A phenylalanine on a helix of the target, an HPt domain-containing protein from Flavobacteriaceae, marks this binding site. Leucine and isoleucine side chains extend the nonpolar surface, with polar and charged residues nearby. The binder is a nanobody. All structures and binding effects here are computed predictions, not experimental measurements.

Target sequence: METPNLNYINDLSGDNEEFKAKIINILKRELPVEVEVYQKEMQKADYNQAAQAVHKLKHKVSILGLEKSYYIASDYEDNLNDNSVALKSDFESILKAMEEFVIQL

Starting nanobody: QVQLQESGGGLVQPGGSLRLSCAASGFTVSSYLMSWVRQAPGEGREWVSSILSGSGSTYYADSVKGRFTIARDNVKNTLYLLMDSLKSDDTAVYYCARGDPDFGLPLSWGQGTQVTVSS

Predicted structure:
Amino acid sequence: METPNLNYINDLSGDNEEFKAKIINILKRELPVEVEVYQKEMQKADYNQAAQAVHKLKHKVSILGLEKSYYIASDYEDNLNDNSVALKSDFESILKAMEEFVIQL
Amino acid sequence: QVQLQESGGGLVQPGGSLRLSCAASGFTVSSYLMSWVRQAPGEGREWVSSILSGSGSTYYADSVKGRFTIARDNVKNTLYLLMDSLKSDDTAVYYCARGDPDFGLPLSWGQGTQVTVSS
Repeated sequence: METPNLNYINDLSGDNEEFKAKIINILKRELPVEVEVYQKEMQKADYNQAAQAVHKLKHKVSILGLEKSYYIASDYEDNLNDNSVALKSDFESILKAMEEFVIQL
Repeated sequence: QVQLQESGGGLVQPGGSLRLSCAASGFTVSSYLMSWVRQAPGEGREWVSSILSGSGSTYYADSVKGRFTIARDNVKNTLYLLMDSLKSDDTAVYYCARGDPDFGLPLSWGQGTQVTVSS
């Protein structure tokens, strides 16, 4: 299973620890809020709005170096726009891994 | 389609100045994190500088801080790297890169422009 990592963030920030810390702080602040929005829309079964939340979350998937998981998120977004929840458990496993990783940063 | 084209490199003496340009098409420069990355012969890529979307905050590698300035011109949709006090260690191919939040490392970067600092 693909795991979250700092490869993309390190390429963006090089040896600049202040810049790296800023990116990480943005992730720590934004990821929980975006996950909460996604969960709220899924609880309401508003799959069109949930897909919009997944679209935003894909940016965090990519930034955390999850290149293959990005395509799972993209397919899930498409499924939600078609009123299907196929790949829901796969995507939510990706989100759980991302949240656990970001907490430890 | 997304395209980035670097220009402005050349041969300069130590202490000289250059302005690199990155003409962008297919997207708006100010809407993305934009970066300059360089690669010297036989070495890995080295991040040089970034400018954030939105705020426009700028960041620099320690090796170039105080000598280089990243800037953007939204009218021309162009990213710049203003390089002063150039040193031989700055010799490299310079690439501009769009941070693409939809994918991992930048998918959109140009062919590069050669900067050679030599007496």

At the start, the binder's Trp47, Ser50, Leu52 and Tyr59 gather around that phenylalanine, Phe19, while its CDR3 loop reaches target Tyr8, His59 and Ser62. Each step alters the working design, meaning the best nanobody so far, and is compared with it.

## Step 1: CDR1 and CDR2

Leu33Phe+Leu52Phe+Ser55Asp enlarges two leucines, which rest on target Leu12 and Phe19 respectively, and puts a charge where serine has no steady partner. Predicted binding is weaker. The variant cannot be placed reliably on the target, so no contacts explain the loss.

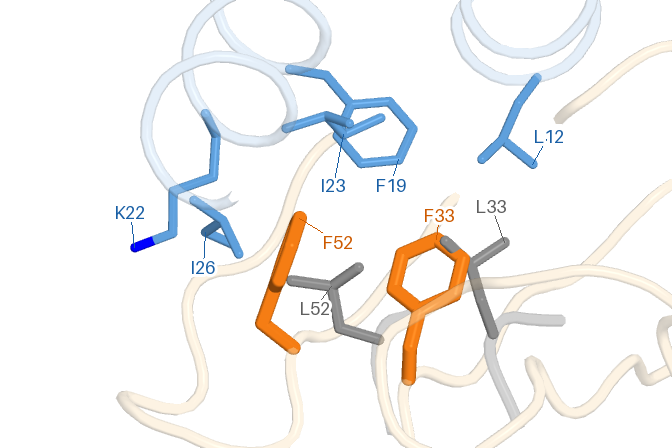
Leu52Phe and Leu33Phe near target Leu12 and Phe19, with old side chains gray, new ones orange and target residues blue. In every panel, a dashed line is a polar contact in that particular model; a bond that most other predictions lack is treated as absent in the text.

## Step 2: Positions 50 and 59

Ser50Leu+Tyr59Met replaces two neighbors of target Phe19; the tyrosine also touches and hydrogen-bonds to target Lys22. The pair scores below the working design. Its binding geometry is uncertain, but leucine may crowd a small space, and methionine lacks tyrosine's ring and hydroxyl.

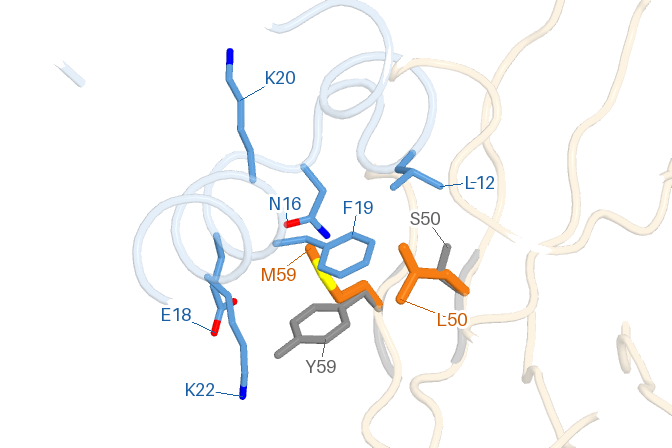
Ser50Leu and Tyr59Met, overlaid on the earlier pose, near target Phe19 and Lys22.

## Step 3: Positions 52 and 105

In Leu52Phe+Leu105Pro, the first leucine lies against target Phe19 and the second grazes target Tyr8 and Glu67. The combination is predicted to bind worse, and no dependable structure shows why.

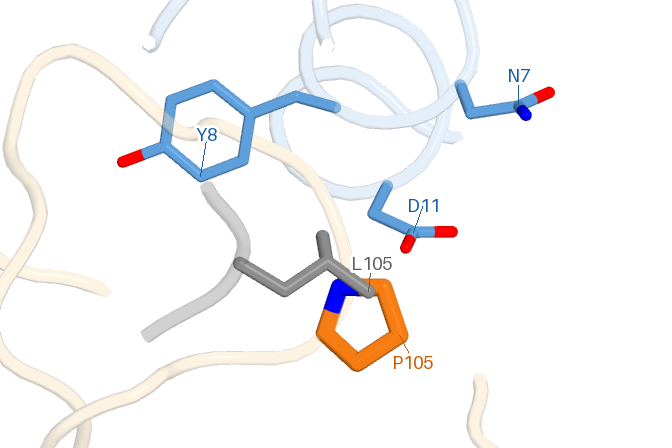
Leu105Pro, overlaid near target Asn7, Tyr8 and Asp11.

## Step 4: All three loops

Leu33Phe+Ser55Asp+Leu105Pro alters a contact with target Leu12 and two positions that scarcely engage the target. Predicted binding is reduced. The complex is poorly defined, and no single change can be blamed.

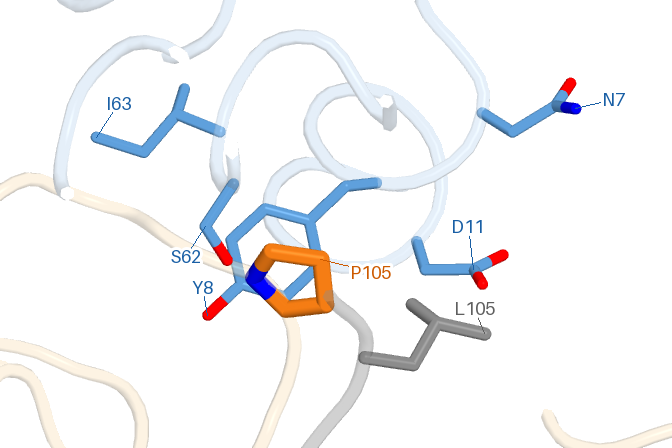
Leu105Pro, overlaid near target Tyr8, Ser62 and Ile63.

## Step 5: Positions 57 and 105

Ser57His+Leu105Pro replaces a serine that brushes target Lys22 and the leucine beside target Tyr8. This is predicted to diminish binding. No clear pose emerges, and such faint original contacts do not explain the result.

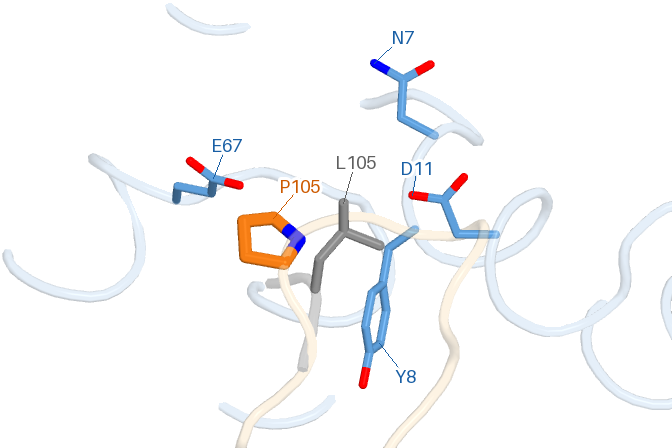
Leu105Pro, overlaid near target Tyr8 and Glu67.

## Step 6: CDR2 and CDR3

Leu52Phe+Pro101Lys+Leu105Pro repeats the changes of step 3 and also replaces the proline resting on target His59. Predicted binding is weaker than the working design's. With the placement uncertain, lysine's own effect remains unknown.

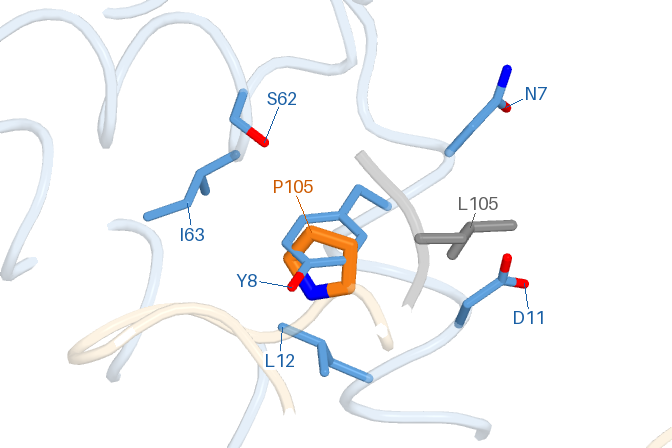
Leu105Pro, overlaid near target Tyr8, Leu12 and Ile63.

## Step 7: Within CDR3

Asp102Gly+Gly104Phe+Leu105Asp changes an aspartate hydrogen-bonded to target His59, a glycine whose backbone bonds to target Tyr8 and Ser62, and the loosely engaged leucine. The variant scores below the working design. Its contacts are unresolved, though moving a glycine may alter the loop's preferred shape.

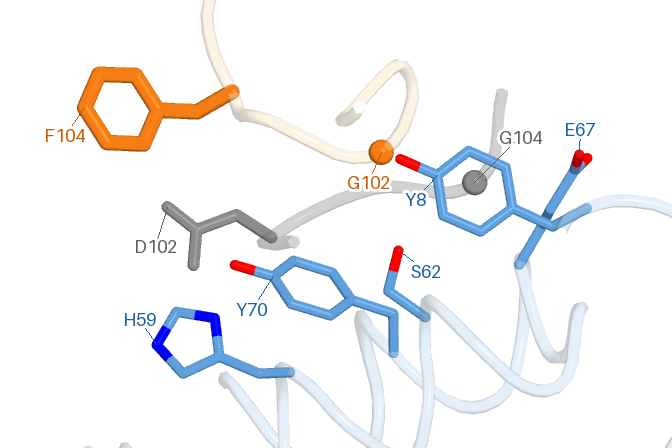
Asp102Gly and Gly104Phe, overlaid near target Tyr8, His59 and Ser62.

## Step 8: Three leucines

Leu33Ala+Leu52Ile+Leu105Asp replaces the leucines beside target Leu12, Phe19 and Tyr8, respectively. It is predicted to bind worse. There is no trustworthy pose, but alanine and aspartate plausibly offer too little nonpolar surface.

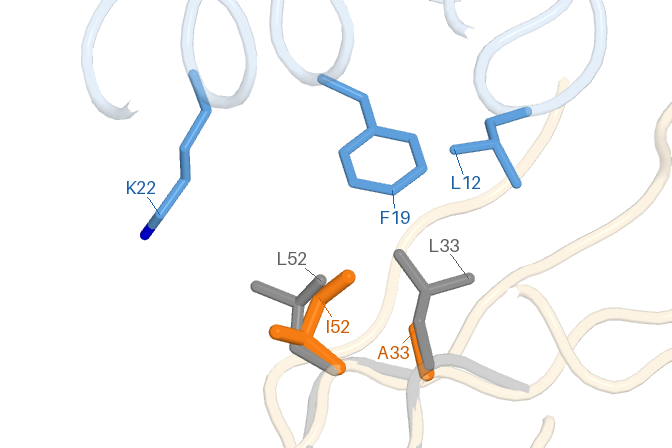
Leu33Ala and Leu52Ile, overlaid near target Leu12 and Phe19.

## Step 9: Positions 59 and 104

Tyr59Lys+Gly104Asp puts charges in place of the ring on target Phe19 and Lys22 and the glycine bonded to target Tyr8 and Ser62. Predicted binding is reduced. The geometry is unclear; the new lysine might be repelled by target Lys22.

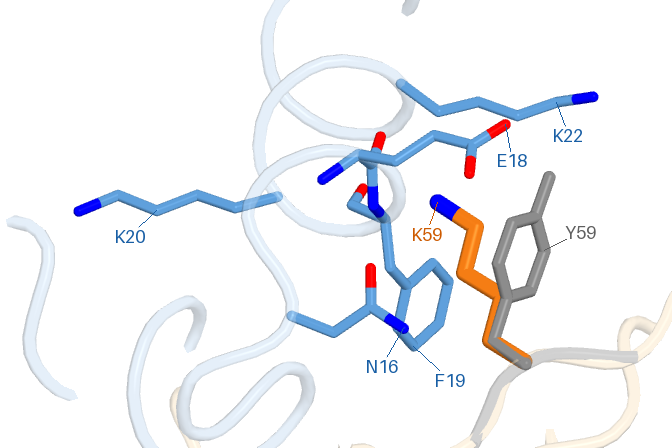
Tyr59Lys, overlaid near target Phe19 and Lys22.

## Step 10: Positions 102 and 104

Asp102Gly+Gly104Lys replaces the hydrogen-bond partners of target His59, Tyr8 and Ser62. The pair is predicted to diminish binding, so the starting nanobody remains the working design. No reliable structure results, but lysine may fit poorly in a turn suited to glycine.

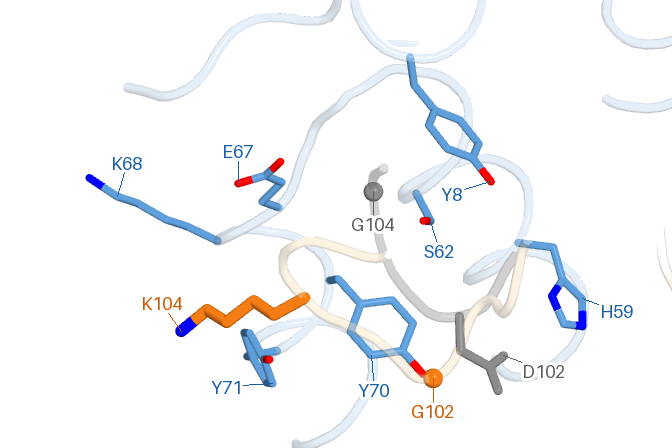
Asp102Gly and Gly104Lys, overlaid near target Tyr8, His59 and Ser62.

## Step 11: Positions 52, 105 and 106

Leu52Phe+Leu105Pro+Pro106Leu enlarges a contact with target Phe19 and swaps two adjacent residues that only skim target Tyr8. Predicted binding is improved, and all three changes enter the working design.

Phe52 spans target Phe19, Lys22 and Ile26, and Pro105 sits against target Tyr8 and His59. Leu106 meets target Leu12 while its backbone hydrogen-bonds to Tyr8. Elsewhere, binder Asp62 gains a backbone bond to target Asp15, Pro101 leaves target His59, and Gly104 loses its bond to target Ser62.

Only Pro106Leu separates this variant from step 3, so it makes the difference in this background. Leucine supplies a backbone NH, which proline lacks, and a longer nonpolar reach, perhaps letting the loop settle differently.

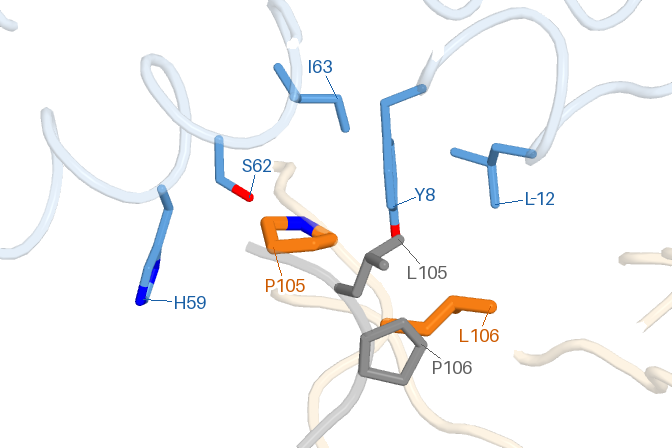
Leu105Pro and Pro106Leu near target Tyr8, Leu12 and His59, with the old binder laid onto the new pose.

## Step 12: Positions 33 and 57

Leu33Phe+Ser57His replaces a leucine that now rests on target Phe19 and the serine at the edge of target Lys22. Predicted binding is much stronger, and both changes are kept.

Phe33 bridges target Leu12 and Phe19, whereas His57 still only brushes Lys22. Binder Tyr59 loses contact with target Asn16, and Asp102 comes near the like charge of target Glu30. Fuller packing by Phe33 is a plausible reason for the gain, though neither change is isolated. Each appeared earlier in losing combinations, so context seems to matter.

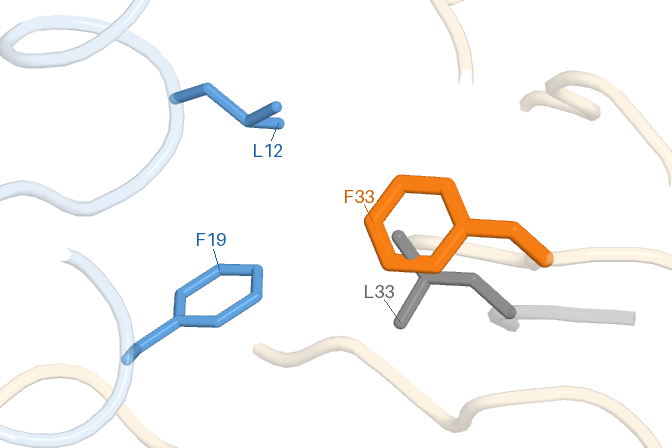
Leu33Phe beside target Leu12 and Phe19.

## Step 13: Positions 59 and 106

Tyr59Val+Leu106Glu shrinks the side chain covering target Glu18, Phe19 and Lys22, and replaces the leucine engaging target Tyr8 and Leu12. The variant scores far below the working design. Its placement is uncertain, but valine probably covers less surface, and glutamate is costly to bury against leucine.

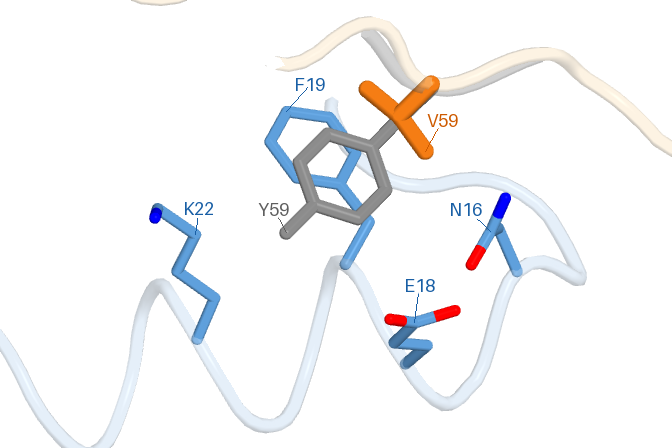
Tyr59Val, overlaid near target Glu18, Phe19 and Lys22.

## Step 14: Positions 35, 52 and 105

Ser35Lys+Phe52Leu+Pro105Asn changes a serine grazing target Leu12, the ring on target Phe19, Lys22 and Ile26, and the proline now nestled among target Tyr8, His59, Ser62 and Ile63. Predicted binding is sharply reduced. Without a credible pose, lost packing and a charge beside Leu12 are only possible causes.

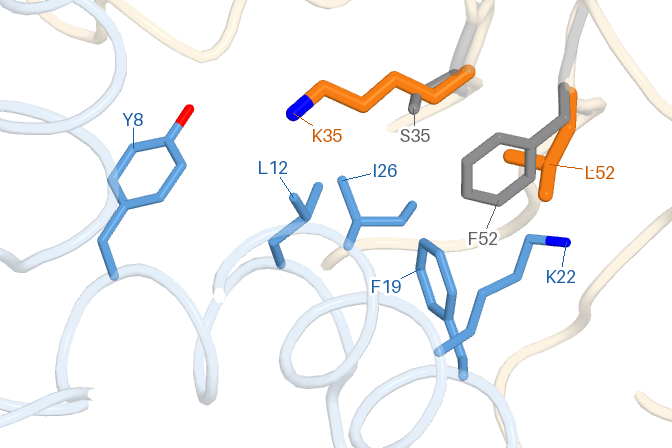
Ser35Lys and Phe52Leu, overlaid near target Leu12, Phe19 and Ile26.

## Step 15: Positions 57, 102 and 105

His57Ser+Asp102Ala+Pro105Glu replaces the histidine near target Lys22, the acid near target Glu30 and that same nestled proline. It is predicted to bind far worse. New contacts are unresolved; losing the proline's fit may outweigh any relief of charge repulsion.

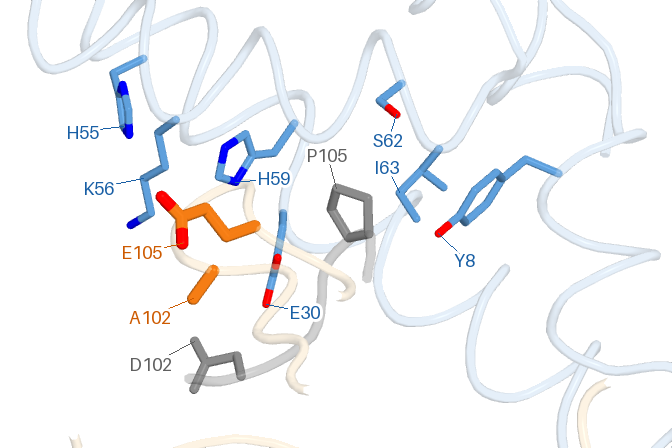
Asp102Ala and Pro105Glu, overlaid near target Tyr8, Glu30 and His59.

## Step 16: Positions 52, 104 and 105

Phe52Leu+Gly104Phe+Pro105Asp replaces the ring on target Phe19, a glycine now just touching target Ile63, and the proline against target Tyr8 and His59. Predicted binding is much weaker.

Phe104 reaches target Ile23 and Ile26, and binder Phe103 trades target Leu12 for Leu27 and Lys60. Asp105 keeps target Tyr8 and hydrogen-bonds to His59, but gives up Ser62 and Ile63. Leu52 hardly reaches target Phe19, and Tyr59 comes off target Lys22. The new contacts apparently fail to repay the lost packing.

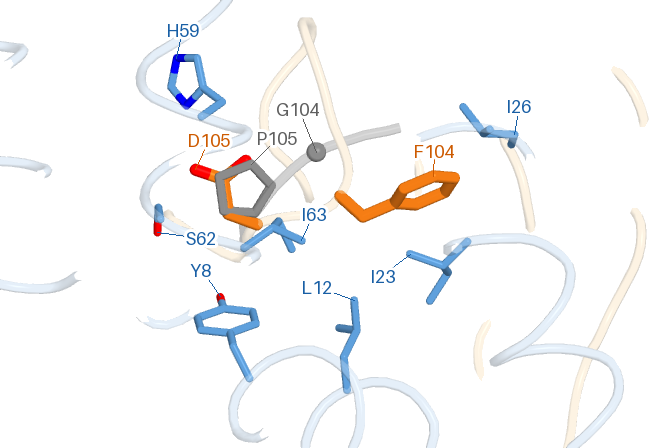
Gly104Phe and Pro105Asp among target Tyr8, Ile23, Ile26 and His59.

## Step 17: Positions 57 and 102

His57Trp+Asp102Arg enlarges the residue skimming target Lys22 and reverses the charge near target Glu30. The pair scores far below the working design. No dependable pose explains this, though either bulky side chain might disturb its loop.

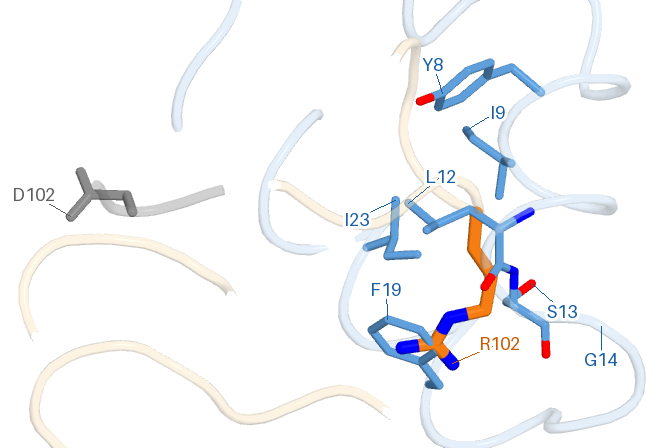
Asp102Arg, overlaid near target Tyr8, Leu12 and Phe19.

## What the target favors

The best design comes from step 12: QVQLQESGGGLVQPGGSLRLSCAASGFTVSSYFMSWVRQAPGEGREWVSSIFSGSGHTYYADSVKGRFTIARDNVKNTLYLLMDSLKSDDTAVYYCARGDPDFGPLLSWGQGTQVTVSS

It carries Leu33Phe+Leu52Phe+Ser57His+Leu105Pro+Pro106Leu, has a confidently modelled interface, and is predicted to bind far better than the start.

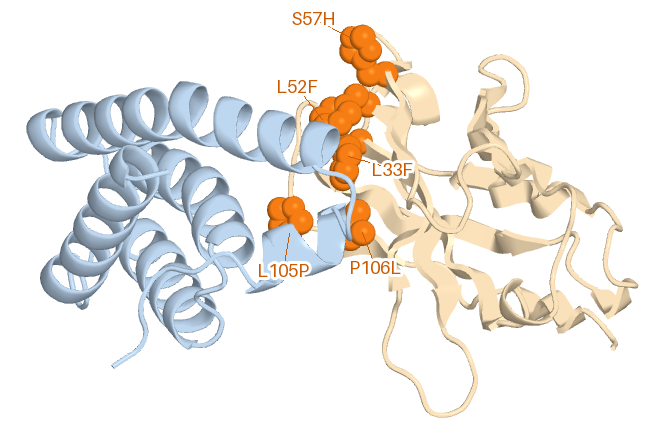
The final complex, target pale blue and binder pale orange, with changed side chains as orange spheres.

The predictions favor aromatic side chains around target Phe19, supplied by binder Phe33, Trp47, Phe52 and Tyr59 beside a small Ser50. In CDR3 they favor Phe103 against target Leu12, Ile23, Ile26 and Ile63, Asp100 hydrogen-bonded to target His59, and Pro105 paired with Leu106 to engage target Tyr8 and Leu12. Binder positions 47, 100 and 103 are never varied, so their support comes from contacts alone.

The predictions disfavor combinations that replace binder Tyr59 or Gly104, put charges at 105 or 106, or introduce Pro105 while Pro106 remains. Variants replacing Asp102 also score lower, even when it sits near a like charge. Because changes always come in groups, these preferences are best applied to each loop as a whole.